A minibinder for a GyrI-like protein

The binder covers a surface of the GyrI-like small molecule binding domain-containing protein from a Planctomycetota bacterium that is built mainly of strands and loops, with nonpolar side chains lying among charged ones. All structures here are computed rather than measured, so read every effect on binding as a prediction.

Target sequence: MWLAPASRSTTLPVHHAGTAFTVSDPVLRRDGNLRLAGLPVPGYPDDPETLCTAARVLAETGGGEPYGPPLLWFSSPPDERPVSTWDTLVGTAITGMARPGAIAPGGQRLAVEDYRDLRAFVVAHTGPIRDLARSWSKAADAAKKQGYRVRPYWRLALLHRRLADGNLHPVAEVSVFIDR

Starting binder, 64 residues: MKLEAESKEEILNKSLDIGKKLGLEINQSAILEFIYIDEDGKEHDVKAYVRISEVDKDNYAATI

Structure prediction before any mutation:
């Protein structure tokens, strides 16, 4: 969505790089409806923000209005397979209708998926990708303890927060979706 | 009136400050509109997204 001007680049740290693992206490959040425009990729891509930008451009060309953070949507729990084998949809939330099927520079075909009445246990994750399964498990365990059924799909939202040192730090919100 | 910014860091910092001022709750988010002014003085429309951090009610998280 946002194209950095050619002469400027972000100084922000990339998500998951070199950071010690932390995970917050889970909270139940009502995420509501989501229309996701995204590009299917295997595993966790090296540069999810570039893929999200491509998805945003394609969605806009197709009539949609992107908003919100880069999202990575996973169709199965993380605990069974190496990260490289995960089925991942990388993109953005949209309003309106976006025509699916356009092809990104990398050859991925834009998908547009609708999800209704999403509810999730959410944790804030910092640290390497290999620890995402631990964050997922913390949220999933909290959900199960409260009597919810955990759905196989889950999501990351890539954000930044300001810590006490005044600097921006990357944070990934892990949403573990639930069913009543 | 849109807010002005000259860097991604400035957009995020201003978005976090505004999120705190708005007093967003756990299920709330805001979309903030900026005019990004590049080195040549050209203006670009940019949207930022902010919501409360799940770690602490007083902490907010944002993205572009």
């Amino acid at each position: 969505m946002w194209l950095a001007p050619a002469s400027r680049s972000t100084t922000l740290p990339v998500h998951h790089a070199g950071t010690a693992f932390t995970v917050s206490d889970p909270v139940l959040r009502r995420d509501g409806n989501l229309r996701l425009a995204g590009l299917p990729v295997p595993g966790y891509p090296d540069d999810p923000e570039t893929l999200c930008t491509a998805a945003r451009v394609l969605a806009e060309t197709g009539g949609g209005e992107p908003y919100g953070p880069p999202l990575l949507w996973f169709s199965s729990p993380p605990d069974e397979r190496p990260v490289s084998t995960w089925d991942t949809l990388v993109g953005t939330a949209i309003t309106g209708m976006a025509r699916p099927g356009a092809i990104a520079p990398g050859g991925q075909r834009l998908a547009v998926e609708d999800y209704r009445d999403l509810r999730a246990f959410v944790v804030a994750h910092t640290g390497p990708i290999r620890d995402l399964a631990r964050s997922w498990s913390k949220a999933a365990d909290a959900a199960k303890k409260q009597g919810y059924r955990v759905r196989p799909y889950w999501r990351l939202a890539l954000l930044h927060r300001r810590l006490a040192d005044g600097n921006l730090h990357p944070v990934a919100e892990v949403s573990v979706f639930i069913d009543r | 009136m849109k807010l002005e910014a000259e860097s991604k860091e400035e957009i995020l910092n201003k978005s976090l400050d505004i999120g705190k001022k708005l007093g967003l709750e756990i299920n709330q988010s805001a979309i903030l509109e900026f005019i990004y002014i590049d080195e040549d003085g050209k203006e670009h429309d940019v949207k930022a997204y902010v919501r409360i951090s799940e770690v602490d009610k007083d902490n907010y998280a944002a993205t572009i």

At the outset, the binder's helix lies against target Leu12, His160, Arg162 and Leu168. Its third and fourth strands cover target Gly68, Pro69 and Leu159, and the loop between them reaches target Ser24 and Val27. Each round makes substitutions in the template, meaning the best design so far.

Round 1. Together, Asp17→Gln, Ile26→Tyr, Tyr49→Ile and Arg51→Glu greatly weaken predicted binding. The variant cannot be placed reliably, so only the old contacts offer clues. Binder Asp17 and Arg51 form salt bridges with target Arg162 and Glu173 respectively, while binder Ile26 touches target Val27 and binder Tyr49 covers target Gly68 and Pro69. Neutralizing one charge and reversing the other plausibly contributes.

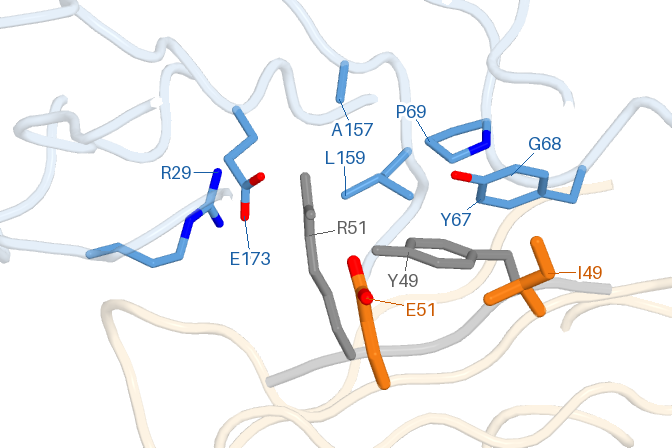
Tyr49→Ile and Arg51→Glu near target Arg29, Pro69 and Glu173, with old side chains gray, new ones orange and target residues blue. In every panel, a dashed line is a polar contact in that particular model; only those that persist from model to model count as bonds in the text.

Round 2. Applied to the same template, Asn13→Leu, Tyr36→Asn, His44→Tyr and Ile64→Arg are predicted to be highly detrimental. No dependable complex emerges. Leucine cannot supply the side-chain hydrogen bond from binder Asn13 to target Arg162, and packing by binder Tyr36 and Ile64 against target Trp2 may suffer too. Binder His44 only grazes target Pro5.

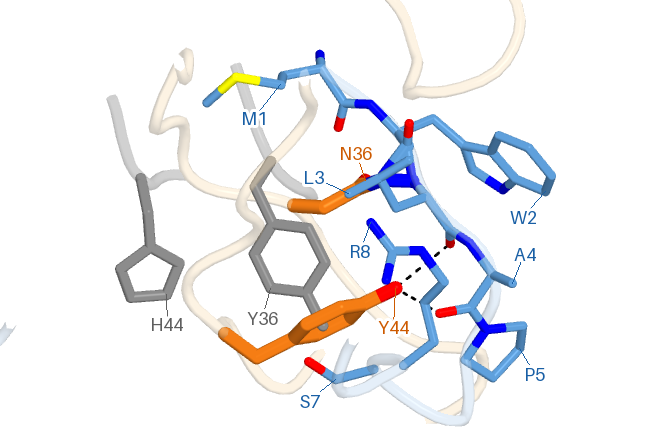
Tyr36→Asn and His44→Tyr beside target Trp2 and Pro5.

Round 3. With Ala61→Leu, the binder is expected to grip more tightly than the template does. On the fourth strand, alanine touches only target Leu159, whereas leucine also reaches target Arg161 and Glu173. Other contacts adjust, with binder Val55 gaining target Val27 and Val122, and binder Ile31 easing away from target Tyr67. The longer nonpolar side chain probably fills space that alanine leaves empty. This variant becomes the template.

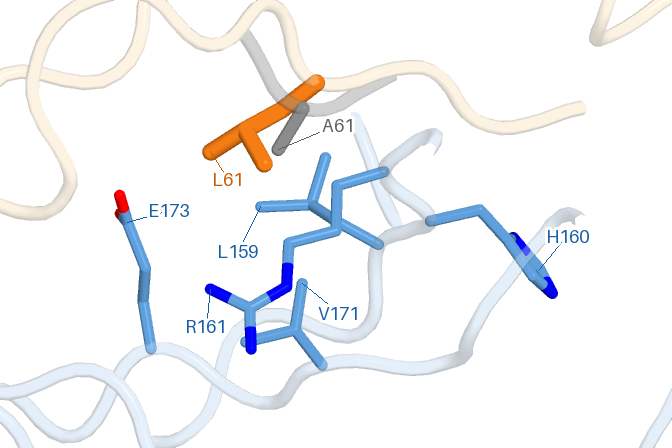
Ala61→Leu among target Leu159, Arg161 and Glu173.

Round 4. The sequence containing Glu6→Met, Leu12→Arg, Glu54→Leu and Ile64→Val is predicted to bind far more loosely and is set aside. Its position on the target is uncertain. In the template, binder Leu12 rests against target His160 and Leu168, where a charged arginine may fit poorly. Binder Glu54 and Ile64 also contact target Arg29 and Arg56 respectively, so the cause cannot be isolated.

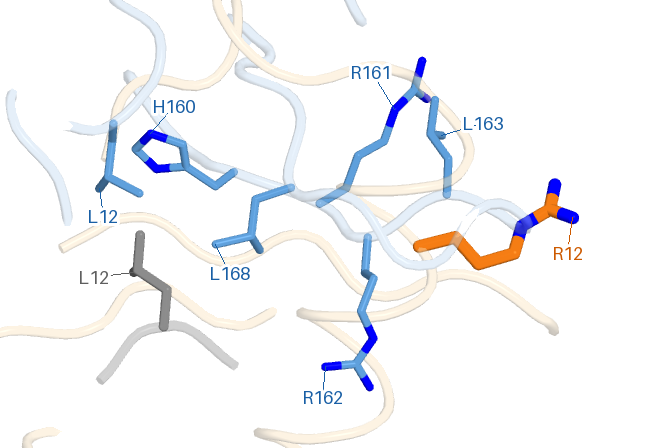
Leu12→Arg, overlaid on the template's pose, near target His160 and Leu168.

Round 5. Leu12→Gln, Leu16→Asp, Val55→Trp and Thr63→Ser leave the modeled hold much looser, and the template stays. No trustworthy arrangement is found. The binder's helix gives up leucines that lie against target His160, Leu168 and Arg162, and tryptophan may crowd the spot where binder Val55 meets target Val27, Val122 and Ala124. Serine also trims a side chain that touches target Pro69 and Pro70.

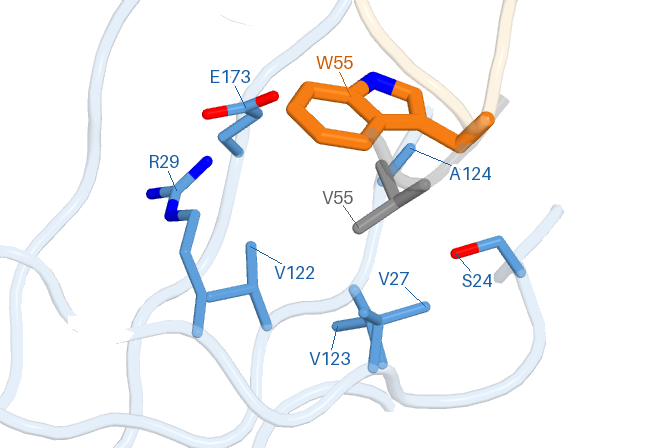
Val55→Trp, overlaid on the template's pose, near target Val27, Val122 and Ala124.

Round 6. If Ser7→Glu, Arg51→Tyr, Glu54→Leu and Ala62→Ile go ahead, the template remains by far the better predicted binder. The new contacts are unresolved, but tyrosine cannot replace the salt bridge from binder Arg51 to target Glu173. Binder Ala62 pairs backbone to backbone with target His160, and a branched side chain might disturb that hydrogen bond.

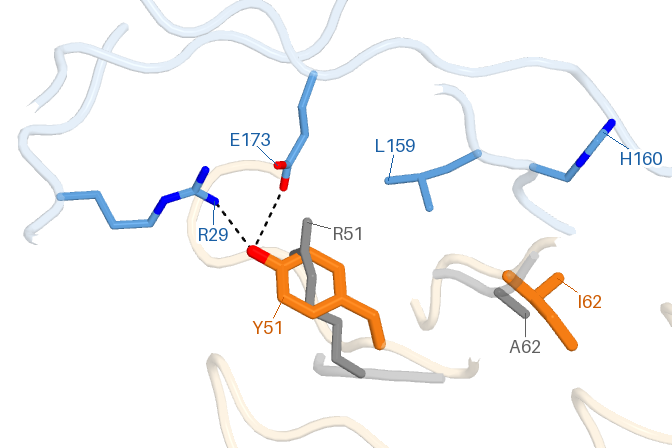
Arg51→Tyr and Ala62→Ile with target Arg29, His160 and Glu173.

Round 7. Asn13→Gln, Ile31→Thr, Tyr49→Phe and Val55→Ala greatly improve predicted binding. The longer binder Gln13 keeps the hydrogen bonding to target Arg162 and also bonds to the backbone of target Gly166. Binder Phe49 covers the same residues as tyrosine, suggesting the hydroxyl is dispensable. In the loop, binder Ala55 gains a backbone hydrogen bond to target Ser24, while nearby Ser53 bonds to target Glu173. Binder Thr31 makes no lasting contact. The credit belongs to the set, which is carried forward.

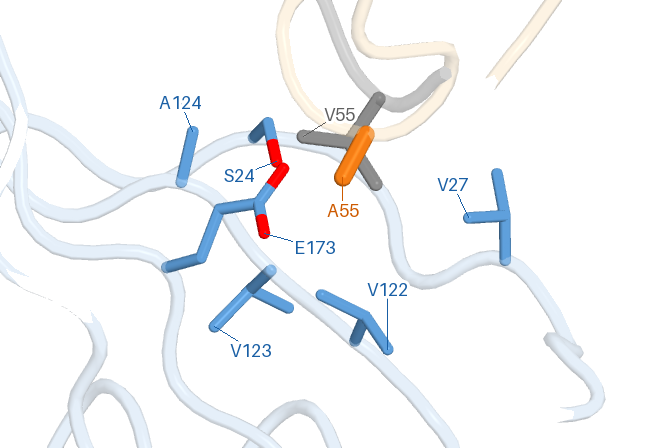
Val55→Ala beside target Ser24, Val122 and Val123.

Round 8. In this new template, Gln13→His, Leu16→Ile, Ile52→Leu and Thr63→Ala are predicted to be beneficial. Binder His13 loses the bond to target Gly166 but now leans on target Arg162 as well as bonding to it. Binder Ile16 still touches that arginine, and Leu52 stays off the interface. Binder Ala63 gives up target Pro70 and a hydrogen bond to target Leu158, while binder Lys47 gains a salt bridge to target Glu65. Which trade matters most is unclear, and all four substitutions join the template.

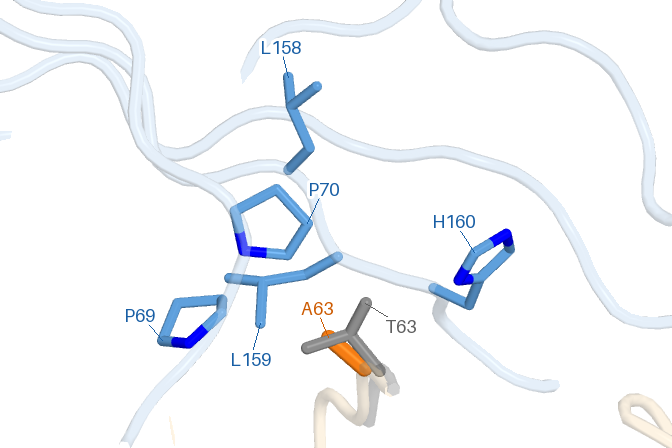
Thr63→Ala near target Pro69, Pro70, Leu158 and Leu159.

Round 9. Once Glu9→Gln, Ile16→Lys, Lys20→Arg and Ala63→Ile are made, the expected grip is much looser than the template's. The binder shifts. Its Gln9 trades packing against target Leu12 and Leu168 for a hydrogen bond to the backbone of target Thr11, and its Ile63 leaves target Pro69 and Leu159 for Trp2. Bulk at position 63, or the positive binder Lys16 against target Arg162, may drive the movement.

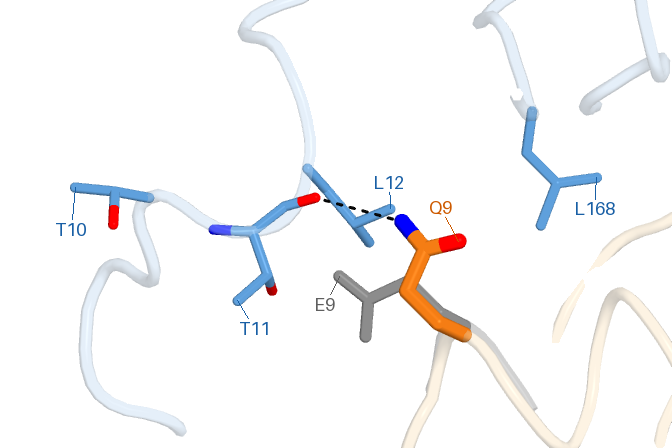
Glu9→Gln near target Thr11, Leu12 and Leu168.

Round 10. The variant carrying Glu9→Phe, Asp17→Glu, Glu54→Lys and Asp56→Lys is computed to bind far more loosely. On the helix, binder Phe9 adds contact with target Thr10, and binder Glu17 keeps the bridge to target Arg162. In the loop, binder Lys54 still touches target Val27, but binder Lys56 loses target Ala124 and the salt bridge to target Arg161. Binder Ser53 also releases target Glu173. Reversing the loop's charge near target arginines is a plausible cause.

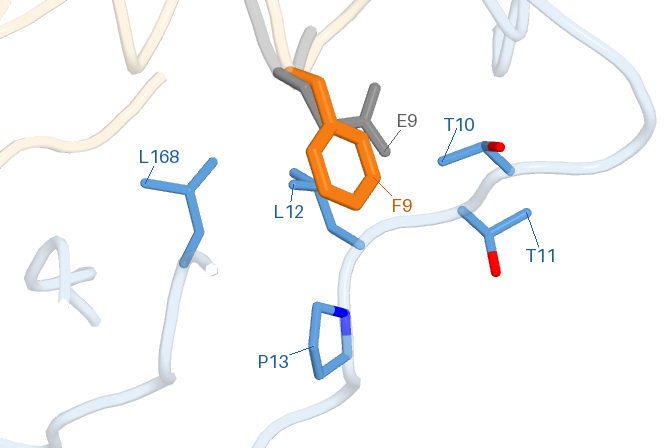
Glu9→Phe beside target Thr10, Leu12 and Leu168.

Round 11. Glu9→Tyr, Leu12→Val, Phe49→Ile and Glu54→Asp leave the predicted hold far looser than the template's. Without a reliable placement, the explanation is tentative. Valine may fall short of target Leu12, His160 and Leu168, which binder Leu12 reaches, and isoleucine lacks the flat ring that binder Phe49 lays over target Gly68 and Pro69.

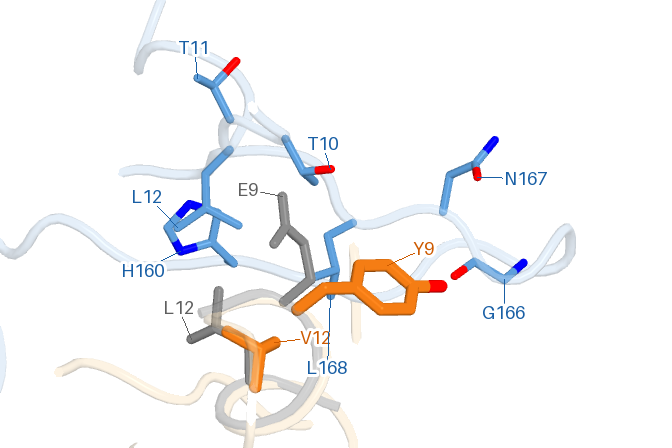
Glu9→Tyr and Leu12→Val, overlaid on the template's pose, near target Leu12, His160 and Leu168.

Round 12. If Glu54→Asp goes ahead alone, the template is still the better predicted binder. The shorter loop side chain leaves target Val27 and forms a salt bridge with target Arg29, but it also sits near the negative target Glu173. Binder Asn27 loses contact with target Arg29, and binder Lys47 loses its bridge to target Glu65. The new salt bridge apparently fails to pay for the repulsion and lost contacts.

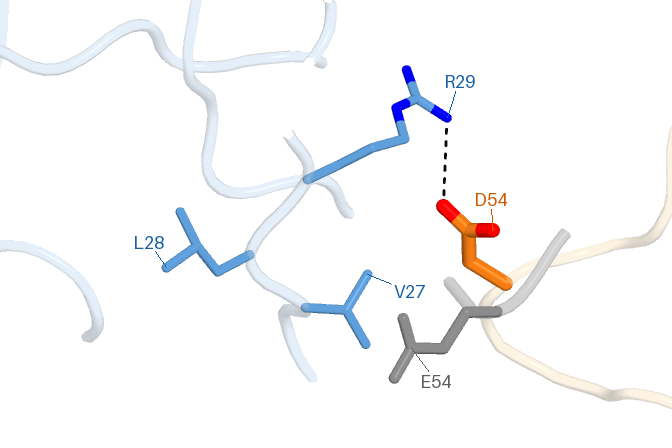
Glu54→Asp beside target Val27, Leu28 and Arg29.

Round 13. Glu4→Ile, His13→Leu, Asp58→Glu and Ala63→Ser sharply weaken predicted binding and are dropped. The variant finds no convincing fit. Binder Glu4 and Asp58 have no stable target contacts, which points toward the other two substitutions. Leucine removes the side-chain hydrogen bond to target Arg162, and serine puts a polar group where alanine meets target Pro69 and Leu159.

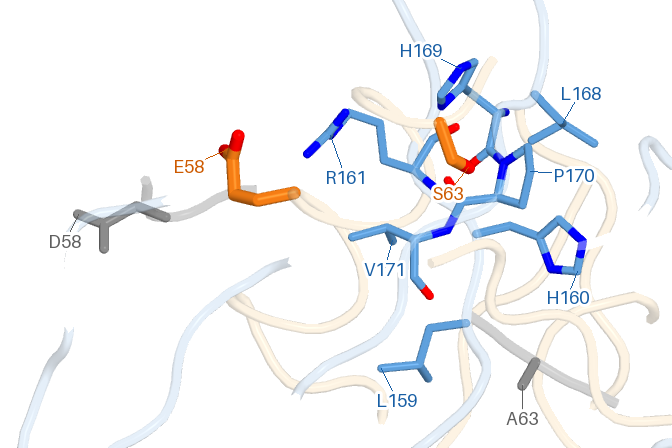
Ala63→Ser and Asp58→Glu, overlaid on the template's pose, with target Leu159, Arg161 and Val171.

Round 14. Applied together, Phe49→Trp, Glu54→Pro, Ala62→Leu and Ala63→Val are predicted to be strongly detrimental. Binder Trp49 keeps the old ring's partners, and binder Leu62 retains backbone pairing with target His160. However, binder Pro54 only brushes target Val27, and binder Val63 exchanges target Leu159 for Gly68. The whole binder moves, losing hydrogen bonds to target Glu173 and Arg56, perhaps because the added bulk prevents close seating.

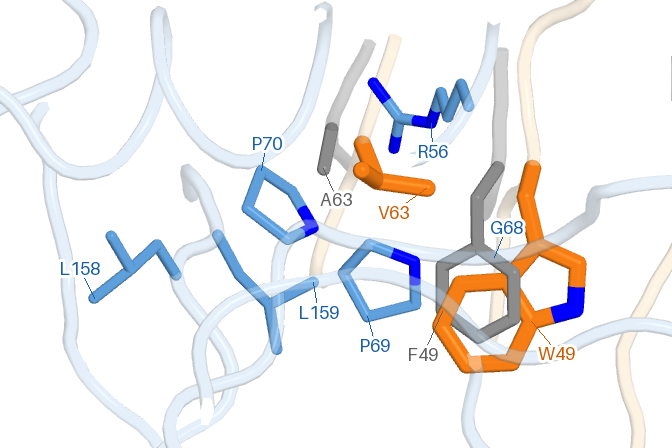
Phe49→Trp and Ala63→Val near target Gly68, Pro69 and Leu159.

Round 15. With Asp56→Phe, the binder is expected to grip more loosely than the template does. This loop position keeps target Ala124 and gains target Val171, Ala172 and Glu173, but forfeits its salt bridge to target Arg161. The charge pair seems to be worth more than the wider packing, and aspartate stays.

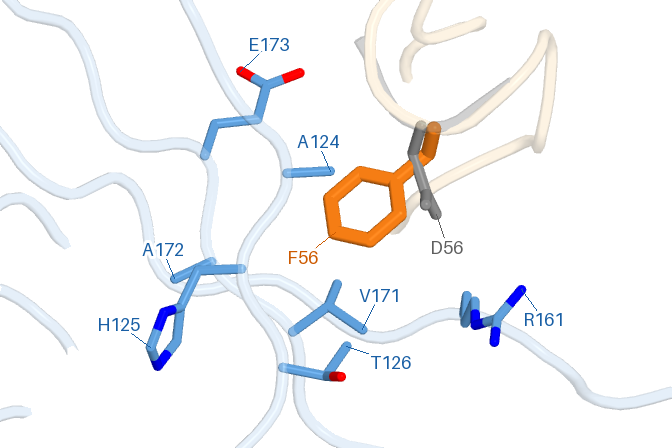
Asp56→Phe among target Ala124, Arg161, Val171 and Glu173.

The best design overall is the template from round 8, which includes the substitutions of rounds 3 and 7 and is predicted to bind far better than the start.

Final sequence: MKLEAESKEEILHKSIDIGKKLGLEINQSATLEFIYIDEDGKEHDVKAFVRLSEADKDNYLAAI

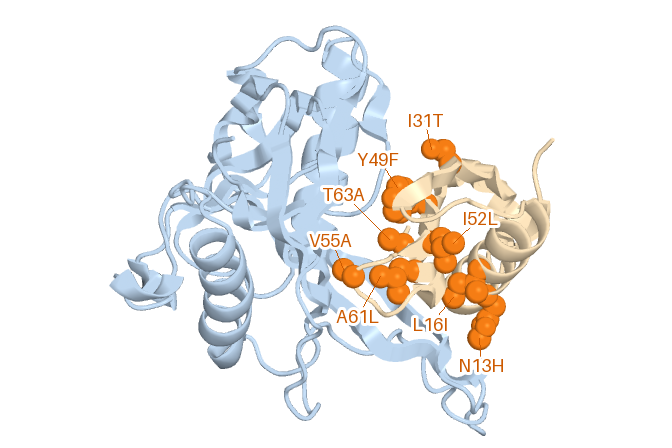
The final complex, with the target pale blue, the binder pale orange and side chains that differ from the start as orange spheres.

Along the binder's strands, the predictions favor leucine at 61 against target Leu159 and Arg161, the only gain traced to a single substitution. They also favor phenylalanine at 49 over target Gly68 and Pro69, and alanines at 62 and 63 around the backbone pairing with target His160. On the helix, they favor leucine at 12 against target Leu168, while target Arg162 is met by a hydrogen-bonding residue at 13, a nonpolar one at 16 and an acid at 17.

In and beside the binder's loop, the predictions favor arginine at 51 facing target Glu173, glutamate at 54 reaching target Val27, alanine at 55 against target Val122, and aspartate at 56 paired with target Arg161. Single substitutions argue against shortening 54 to aspartate or trading the charge at 56 for a ring. Less directly, grouped substitutions argue against polar residues at 12, leucine at 13, lysines at 54 and 56, and bulky side chains at 55, 62 and 63.